Client: The target is an HD domain-containing protein: MCDNELIDEATGYITDLFRGNSDGHDLEHTLRVYRCAMAIASEEECDMEVVALASLLHDADDKKLFDTAENKNARFFLSSRVPDKCERIIEVINCVSYRSNKDSIPSTIEGKIVQDADRLDAIGAIGIARTFMYGGSHGRSIEDTREHFEEKLLLLKDKMNTAAAKKIASSRHEYLLSFLKELEVELS

The starting nanobody, numbered sequentially along its chain, is: QVQLQESGGGLVQAGGSLKLSCTASGLNIMGYEMGWFRQIARKKREFVASIFGGSIFTNYLDSVKGRFIISRDDAKNTLYLQMNSLKPEDTAVYYCAARKPLFPTTKPEDYDYWGQGTQVTVSS

Consultant: All structures and binding outcomes here are predictions, with no measurements behind them.

Client: Does the nanobody's N28E variant represent an improvement in binding?

Consultant: No, a large predicted regression. Binder Asn28, in CDR1, rests against target Met48, and with glutamate no reliable binding arrangement emerges. A negative charge may be poorly tolerated beside that nonpolar side chain.

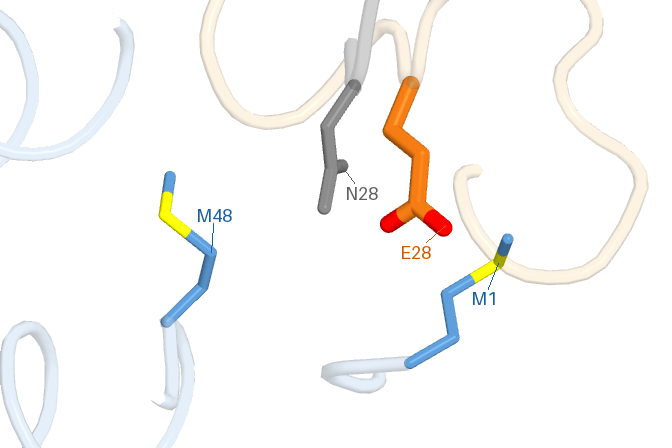
N28E with target Met1 and Met48, showing the old side chain in gray, the new one in orange and target residues in blue. Here and below, any dashes link polar atoms that lie close in one sampled model; the text goes by what most predictions agree on, which may be fewer bonds.

Client: Should G31N be considered a downgrade from the template, our best design so far?

Consultant: Yes, a severe predicted downgrade. Binder Gly31 just grazes target Met38, Ala39, Ser42 and Met48, and the variant cannot be placed with confidence. There may be no room for a side chain here.

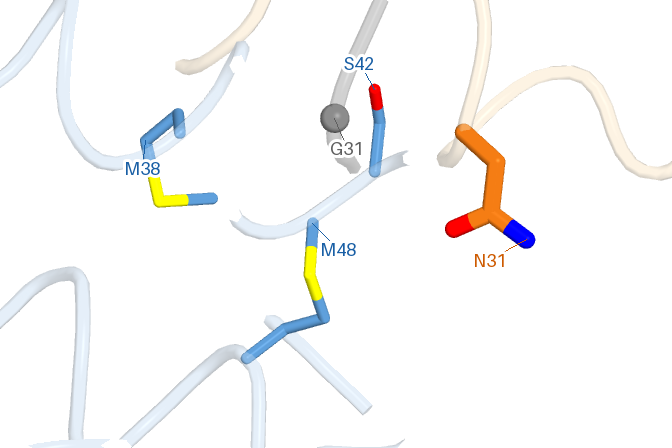
G31N with target Met38, Ser42 and Met48.

Client: Which direction does binding move with F52L?

Consultant: Upward, by prediction, so this variant becomes the template. In CDR2, leucine keeps phenylalanine's packing against target Tyr34 and Arg35 but gives up Met38. Binder Pro101 shifts its packing from target Arg35 to Met38, and binder Pro104 picks up Arg35. Binder Asn28 and Met30 lose contact with target Met48 and Met38, respectively. The smaller hydrophobic residue may let the loops settle more comfortably.

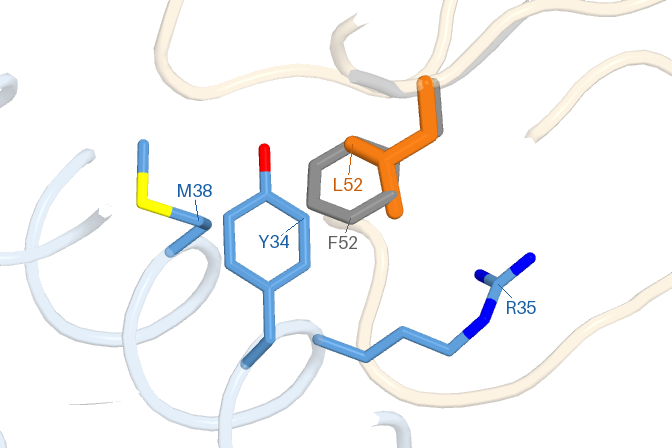
F52L with target Tyr34, Arg35 and Met38.

Client: Compared with the template, does I56R have improved binding?

Consultant: Yes, predicted binding improves, and the substitution is kept. This CDR2 position retains its backbone hydrogen bond to target Asp8 and its packing against Asp8 and Thr11. Arginine also reaches target Gly12 and hydrogen-bonds to the Asp8 backbone, while binder Asp74 gains a hydrogen bond to target Asn4. A long hydrogen-bond donor seems to suit this stretch of helix.

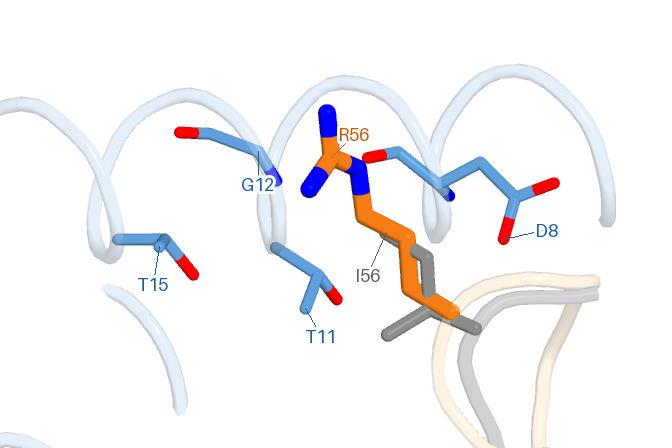
I56R with target Asp8, Thr11, Gly12 and Thr15.

Client: Does G31S leave affinity intact?

Consultant: No, predicted affinity drops sharply. Binder Gly31 lightly brushes target Met38, Ser42 and Met48, and serine leaves no convincing complex. Since even this small side chain fails as asparagine does, the position probably needs glycine's size or backbone freedom.

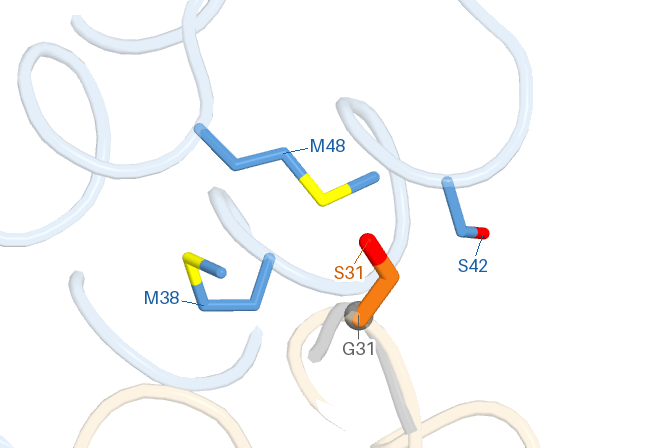
G31S laid onto the template's pose, with target Met38, Ser42 and Met48.

Client: Evaluate the effect of M30N on affinity.

Consultant: Computed affinity decreases greatly. Binder Met30, in CDR1, lies against target Met48 and Glu49, whereas the variant's placement is uncertain. The shorter, polar asparagine probably cannot replace the packing between the methionines.

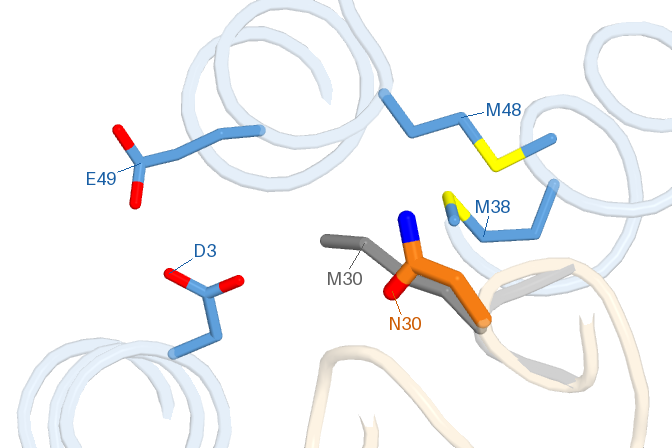
M30N laid onto the template's pose, with target Asp3, Met38, Met48 and Glu49.

Client: Is R99Q an improvement?

Consultant: No, a large predicted regression. Binder Arg99, in CDR3, sits near the like charge of target Arg35, and glutamine makes no lasting target contact. Binder Gly53 and Asp74 lose hydrogen bonds to target Asn4, although binder Arg72 gains one through the backbone. Removing a repulsion might seem helpful, so the local contacts do not explain this. Perhaps Arg99 supports the shape of the loops.

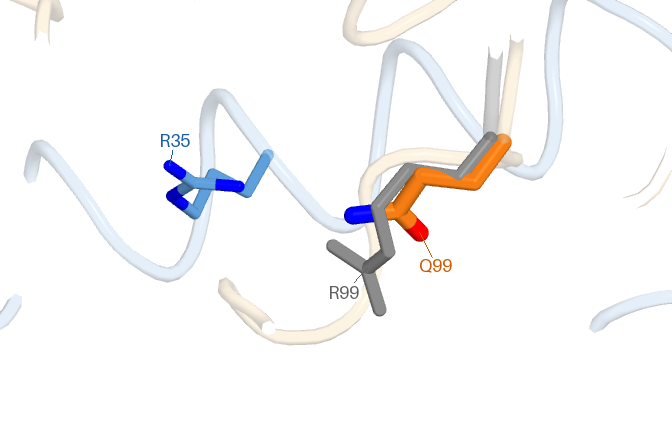
R99Q with target Arg35.

Client: Would you call K100T a downgrade from the template?

Consultant: Yes, a predicted downgrade. Binder Lys100, in CDR3, lies along target Glu43 and forms a salt bridge with it. Threonine only skims target Ala39 and Ser42, so the loss of reach and charge pairing is the likely cost.

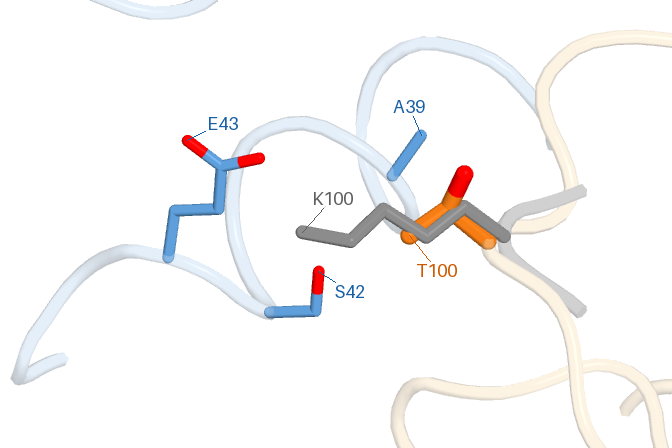
K100T with target Ala39, Ser42 and Glu43.

Client: Which way does binding move with Y32R?

Consultant: Steeply downward, in the predictions. Binder Tyr32, in CDR1, leans on target Ser42, and arginine yields no dependable pose. A flexible, charged chain may be a poor replacement for the ring, either against the target or within the loop.

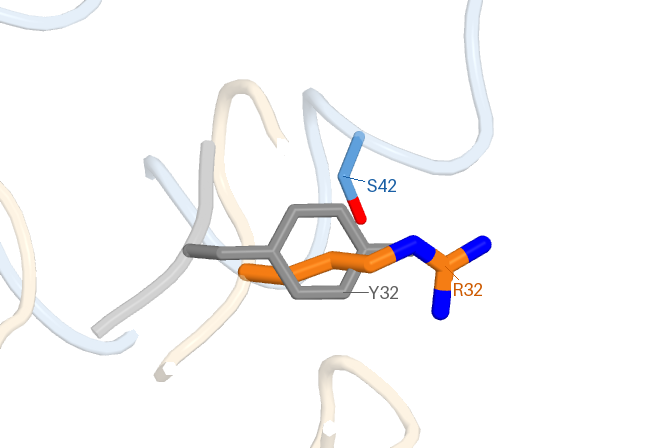
Y32R with target Ser42.

Client: Does the G54D version bind better than the template?

Consultant: No, modelled binding declines greatly. Binder Gly54, in CDR2, makes only glancing contact with target Asn4, Ile7 and Asp8, and the variant has no well-defined placement. Aspartate could crowd this spot, repel target Asp8 or strain the loop.

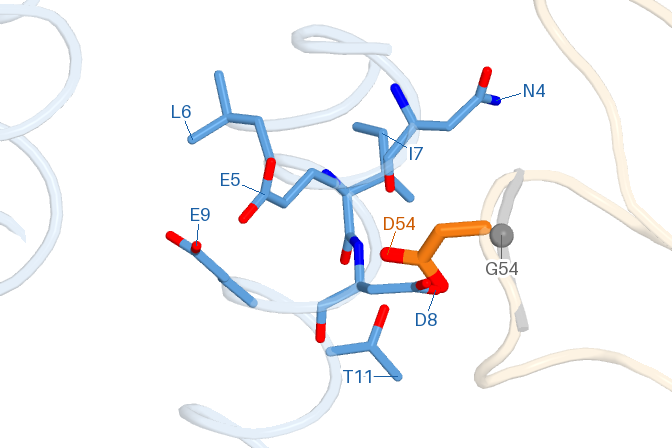
G54D laid onto the template's pose, with target residues including Asn4, Ile7 and Asp8.

Client: Is affinity preserved with F57Y?

Consultant: Yes, predicted affinity is about the same, and the template keeps phenylalanine. Either ring at this CDR2 position sits against target Thr11, Leu31 and Tyr34. Tyrosine adds a hydrogen bond to Thr11, which may only repay the cost of taking its hydroxyl out of water.

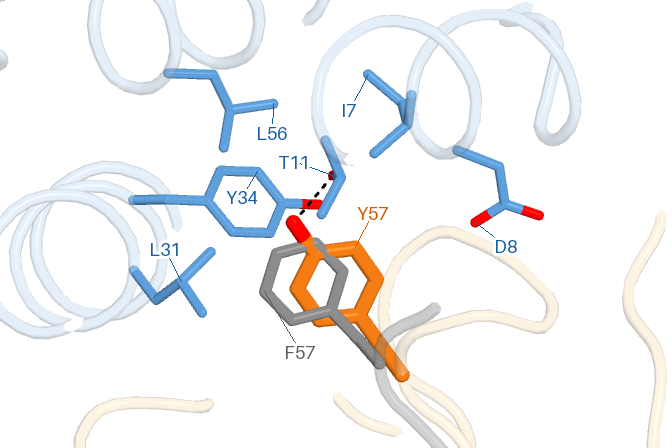
F57Y with target residues including Thr11, Leu31 and Tyr34.

Client: What effect does L102V have on affinity?

Consultant: Expected affinity decreases sharply. Binder Leu102, in CDR3, nestles against target Cys36 and Ile168, but valine gives no trustworthy complex. Although also hydrophobic, it is shorter and branches nearer the backbone, so it may fail to reach this patch.

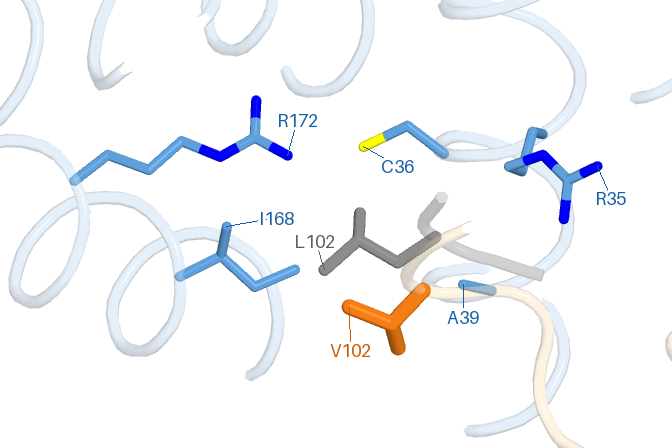
L102V with target Arg35, Cys36, Ala39, Ile168 and Arg172.

Client: Does F57L represent an improvement in binding?

Consultant: Yes, a predicted improvement, and it joins the template. Leucine touches target Thr11, Leu31 and Tyr34 just as phenylalanine does, so the contacts alone do not explain the gain. It may fit this largely nonpolar surface more easily than either aromatic ring.

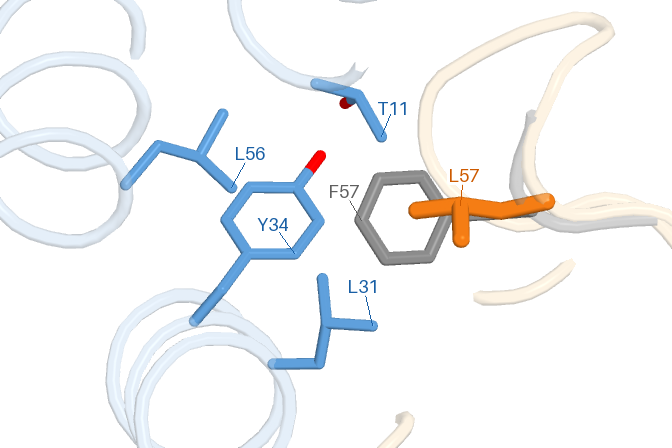
F57L with target Thr11, Leu31, Tyr34 and Leu56.

Client: Should we consider E33G a downgrade?

Consultant: Yes, a major predicted downgrade. Binder Glu33, in CDR1, forms a salt bridge with target Arg35, and with glycine the binding mode becomes uncertain. The carboxylate probably anchors that arginine and may also offset the positive charge of binder Arg99.

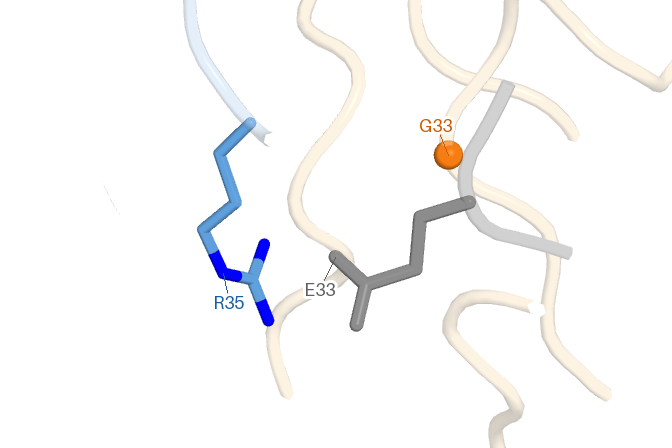
E33G laid onto the template's pose, with target Arg35.

Client: In which direction does P104F move binding?

Consultant: Far downward, as modelled. Binder Pro104, in CDR3, presses against target Arg35, and the variant finds no reliable fit. Phenylalanine may be too bulky, or the loop may depend on proline's rigidity.

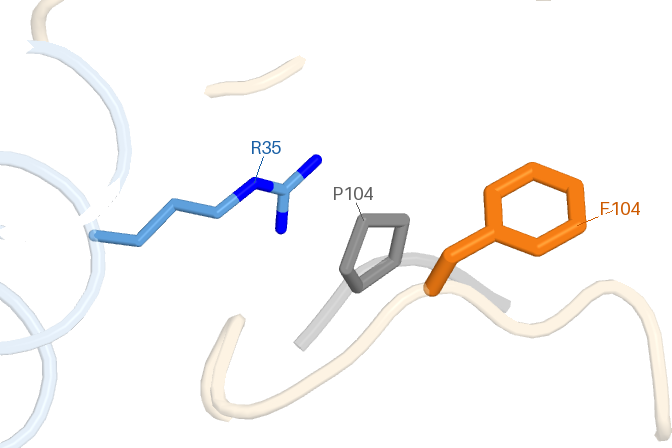
P104F laid onto the template's pose, with target Arg35.

Client: Relative to the template, does F103E improve binding?

Consultant: No, predicted binding declines steeply. Either residue at this CDR3 position hardly touches target Arg35, but with glutamate, neighbouring binder Leu102 loses its packing against target Cys36 and Ile168. This suggests that Phe103 helps hold its neighbour in place, so a residue can matter despite little direct contact.

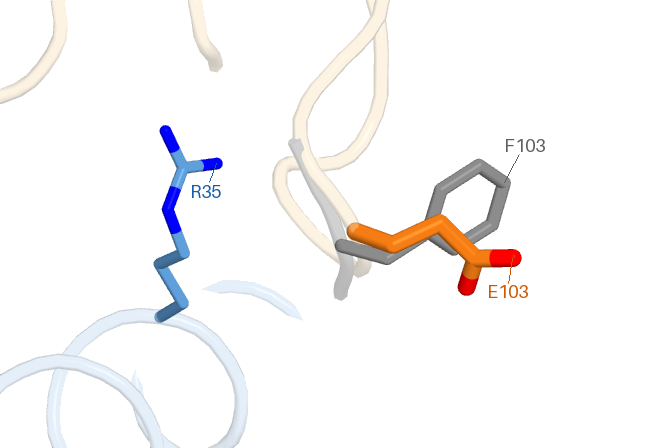
F103E with target Arg35.

Client: Does S55R leave affinity intact?

Consultant: Predicted affinity actually increases, and the substitution is carried forward. Binder Ser55, in CDR2, has both backbone and side-chain hydrogen bonds to target Asp8. Arginine keeps the backbone bond and replaces the other with a salt bridge and packing, which plausibly engage this acidic residue more fully.

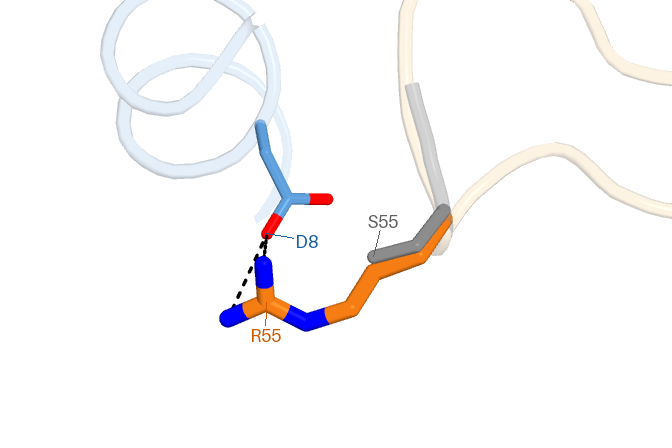
S55R with target Asp8.

Client: Evaluate the effect of L52E on affinity.

Consultant: Computed affinity decreases greatly. Binder Leu52 rests against target Tyr34 and Arg35, and glutamate leaves no credible bound arrangement. Although it could in principle pair with the arginine, this site appears to need a nonpolar side chain, with leucine fitting better than phenylalanine.

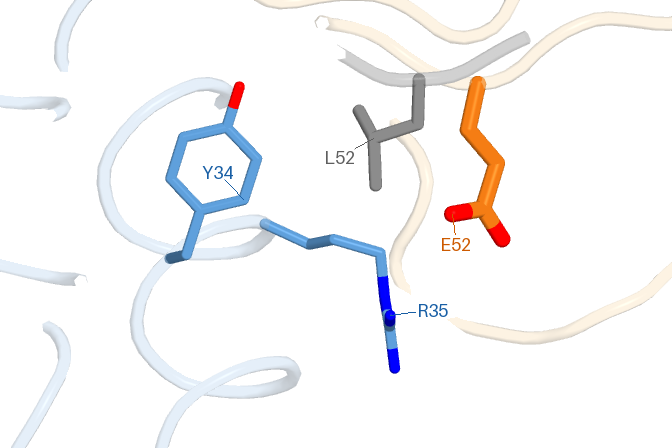
L52E with target Tyr34 and Arg35.

Client: Which design is best overall?

Consultant: The one combining F52L, S55R, I56R and F57L, all in CDR2. It is predicted to bind far better than the starting nanobody, with a confidently modelled interface. Its sequence is: QVQLQESGGGLVQAGGSLKLSCTASGLNIMGYEMGWFRQIARKKREFVASILGGRRLTNYLDSVKGRFIISRDDAKNTLYLQMNSLKPEDTAVYYCAARKPLFPTTKPEDYDYWGQGTQVTVSS

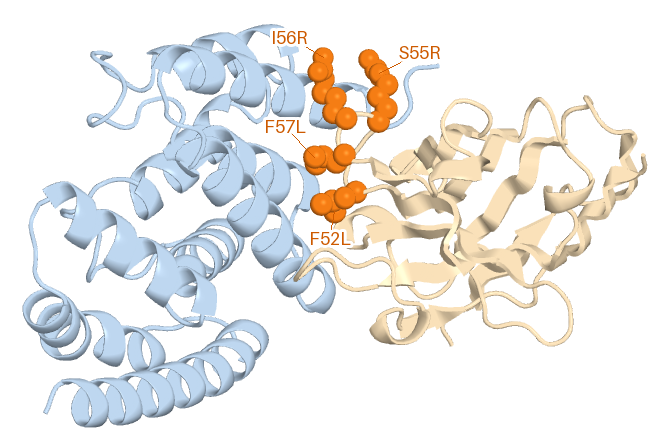
The whole final complex, with the target in pale blue, the binder in pale orange and the side chains changed by F52L, S55R, I56R and F57L as orange spheres.

Client: What does this target want from a binder?

Consultant: The predictions favor long, positive side chains around target Asp8, supplied by binder Arg55 and Arg56. They prefer leucine to phenylalanine at binder positions 52 and 57, against the surface formed by target Thr11, Leu31, Tyr34 and Arg35.

They also favor keeping the salt bridges from binder Glu33 to target Arg35 and from binder Lys100 to target Glu43. Packing comes from binder Asn28 and Met30 at target Met48, binder Tyr32 at target Ser42, and binder Leu102 at target Cys36 and Ile168. Binder Pro101 and Pro104 lie against target Arg35, while binder Gly53 and Asp74 hydrogen-bond to target Asn4, though of these only Pro104 is probed by a substitution.

In the binder, the predictions disfavor adding side chains at Gly31 or Gly54, shortening Met30 or Leu102, putting arginine at 32 or a bulky ring at 104, and introducing acidic residues at 28, 52, 54 or 103. They also favor retaining Arg99 and Phe103, whose direct contacts understate their apparent importance.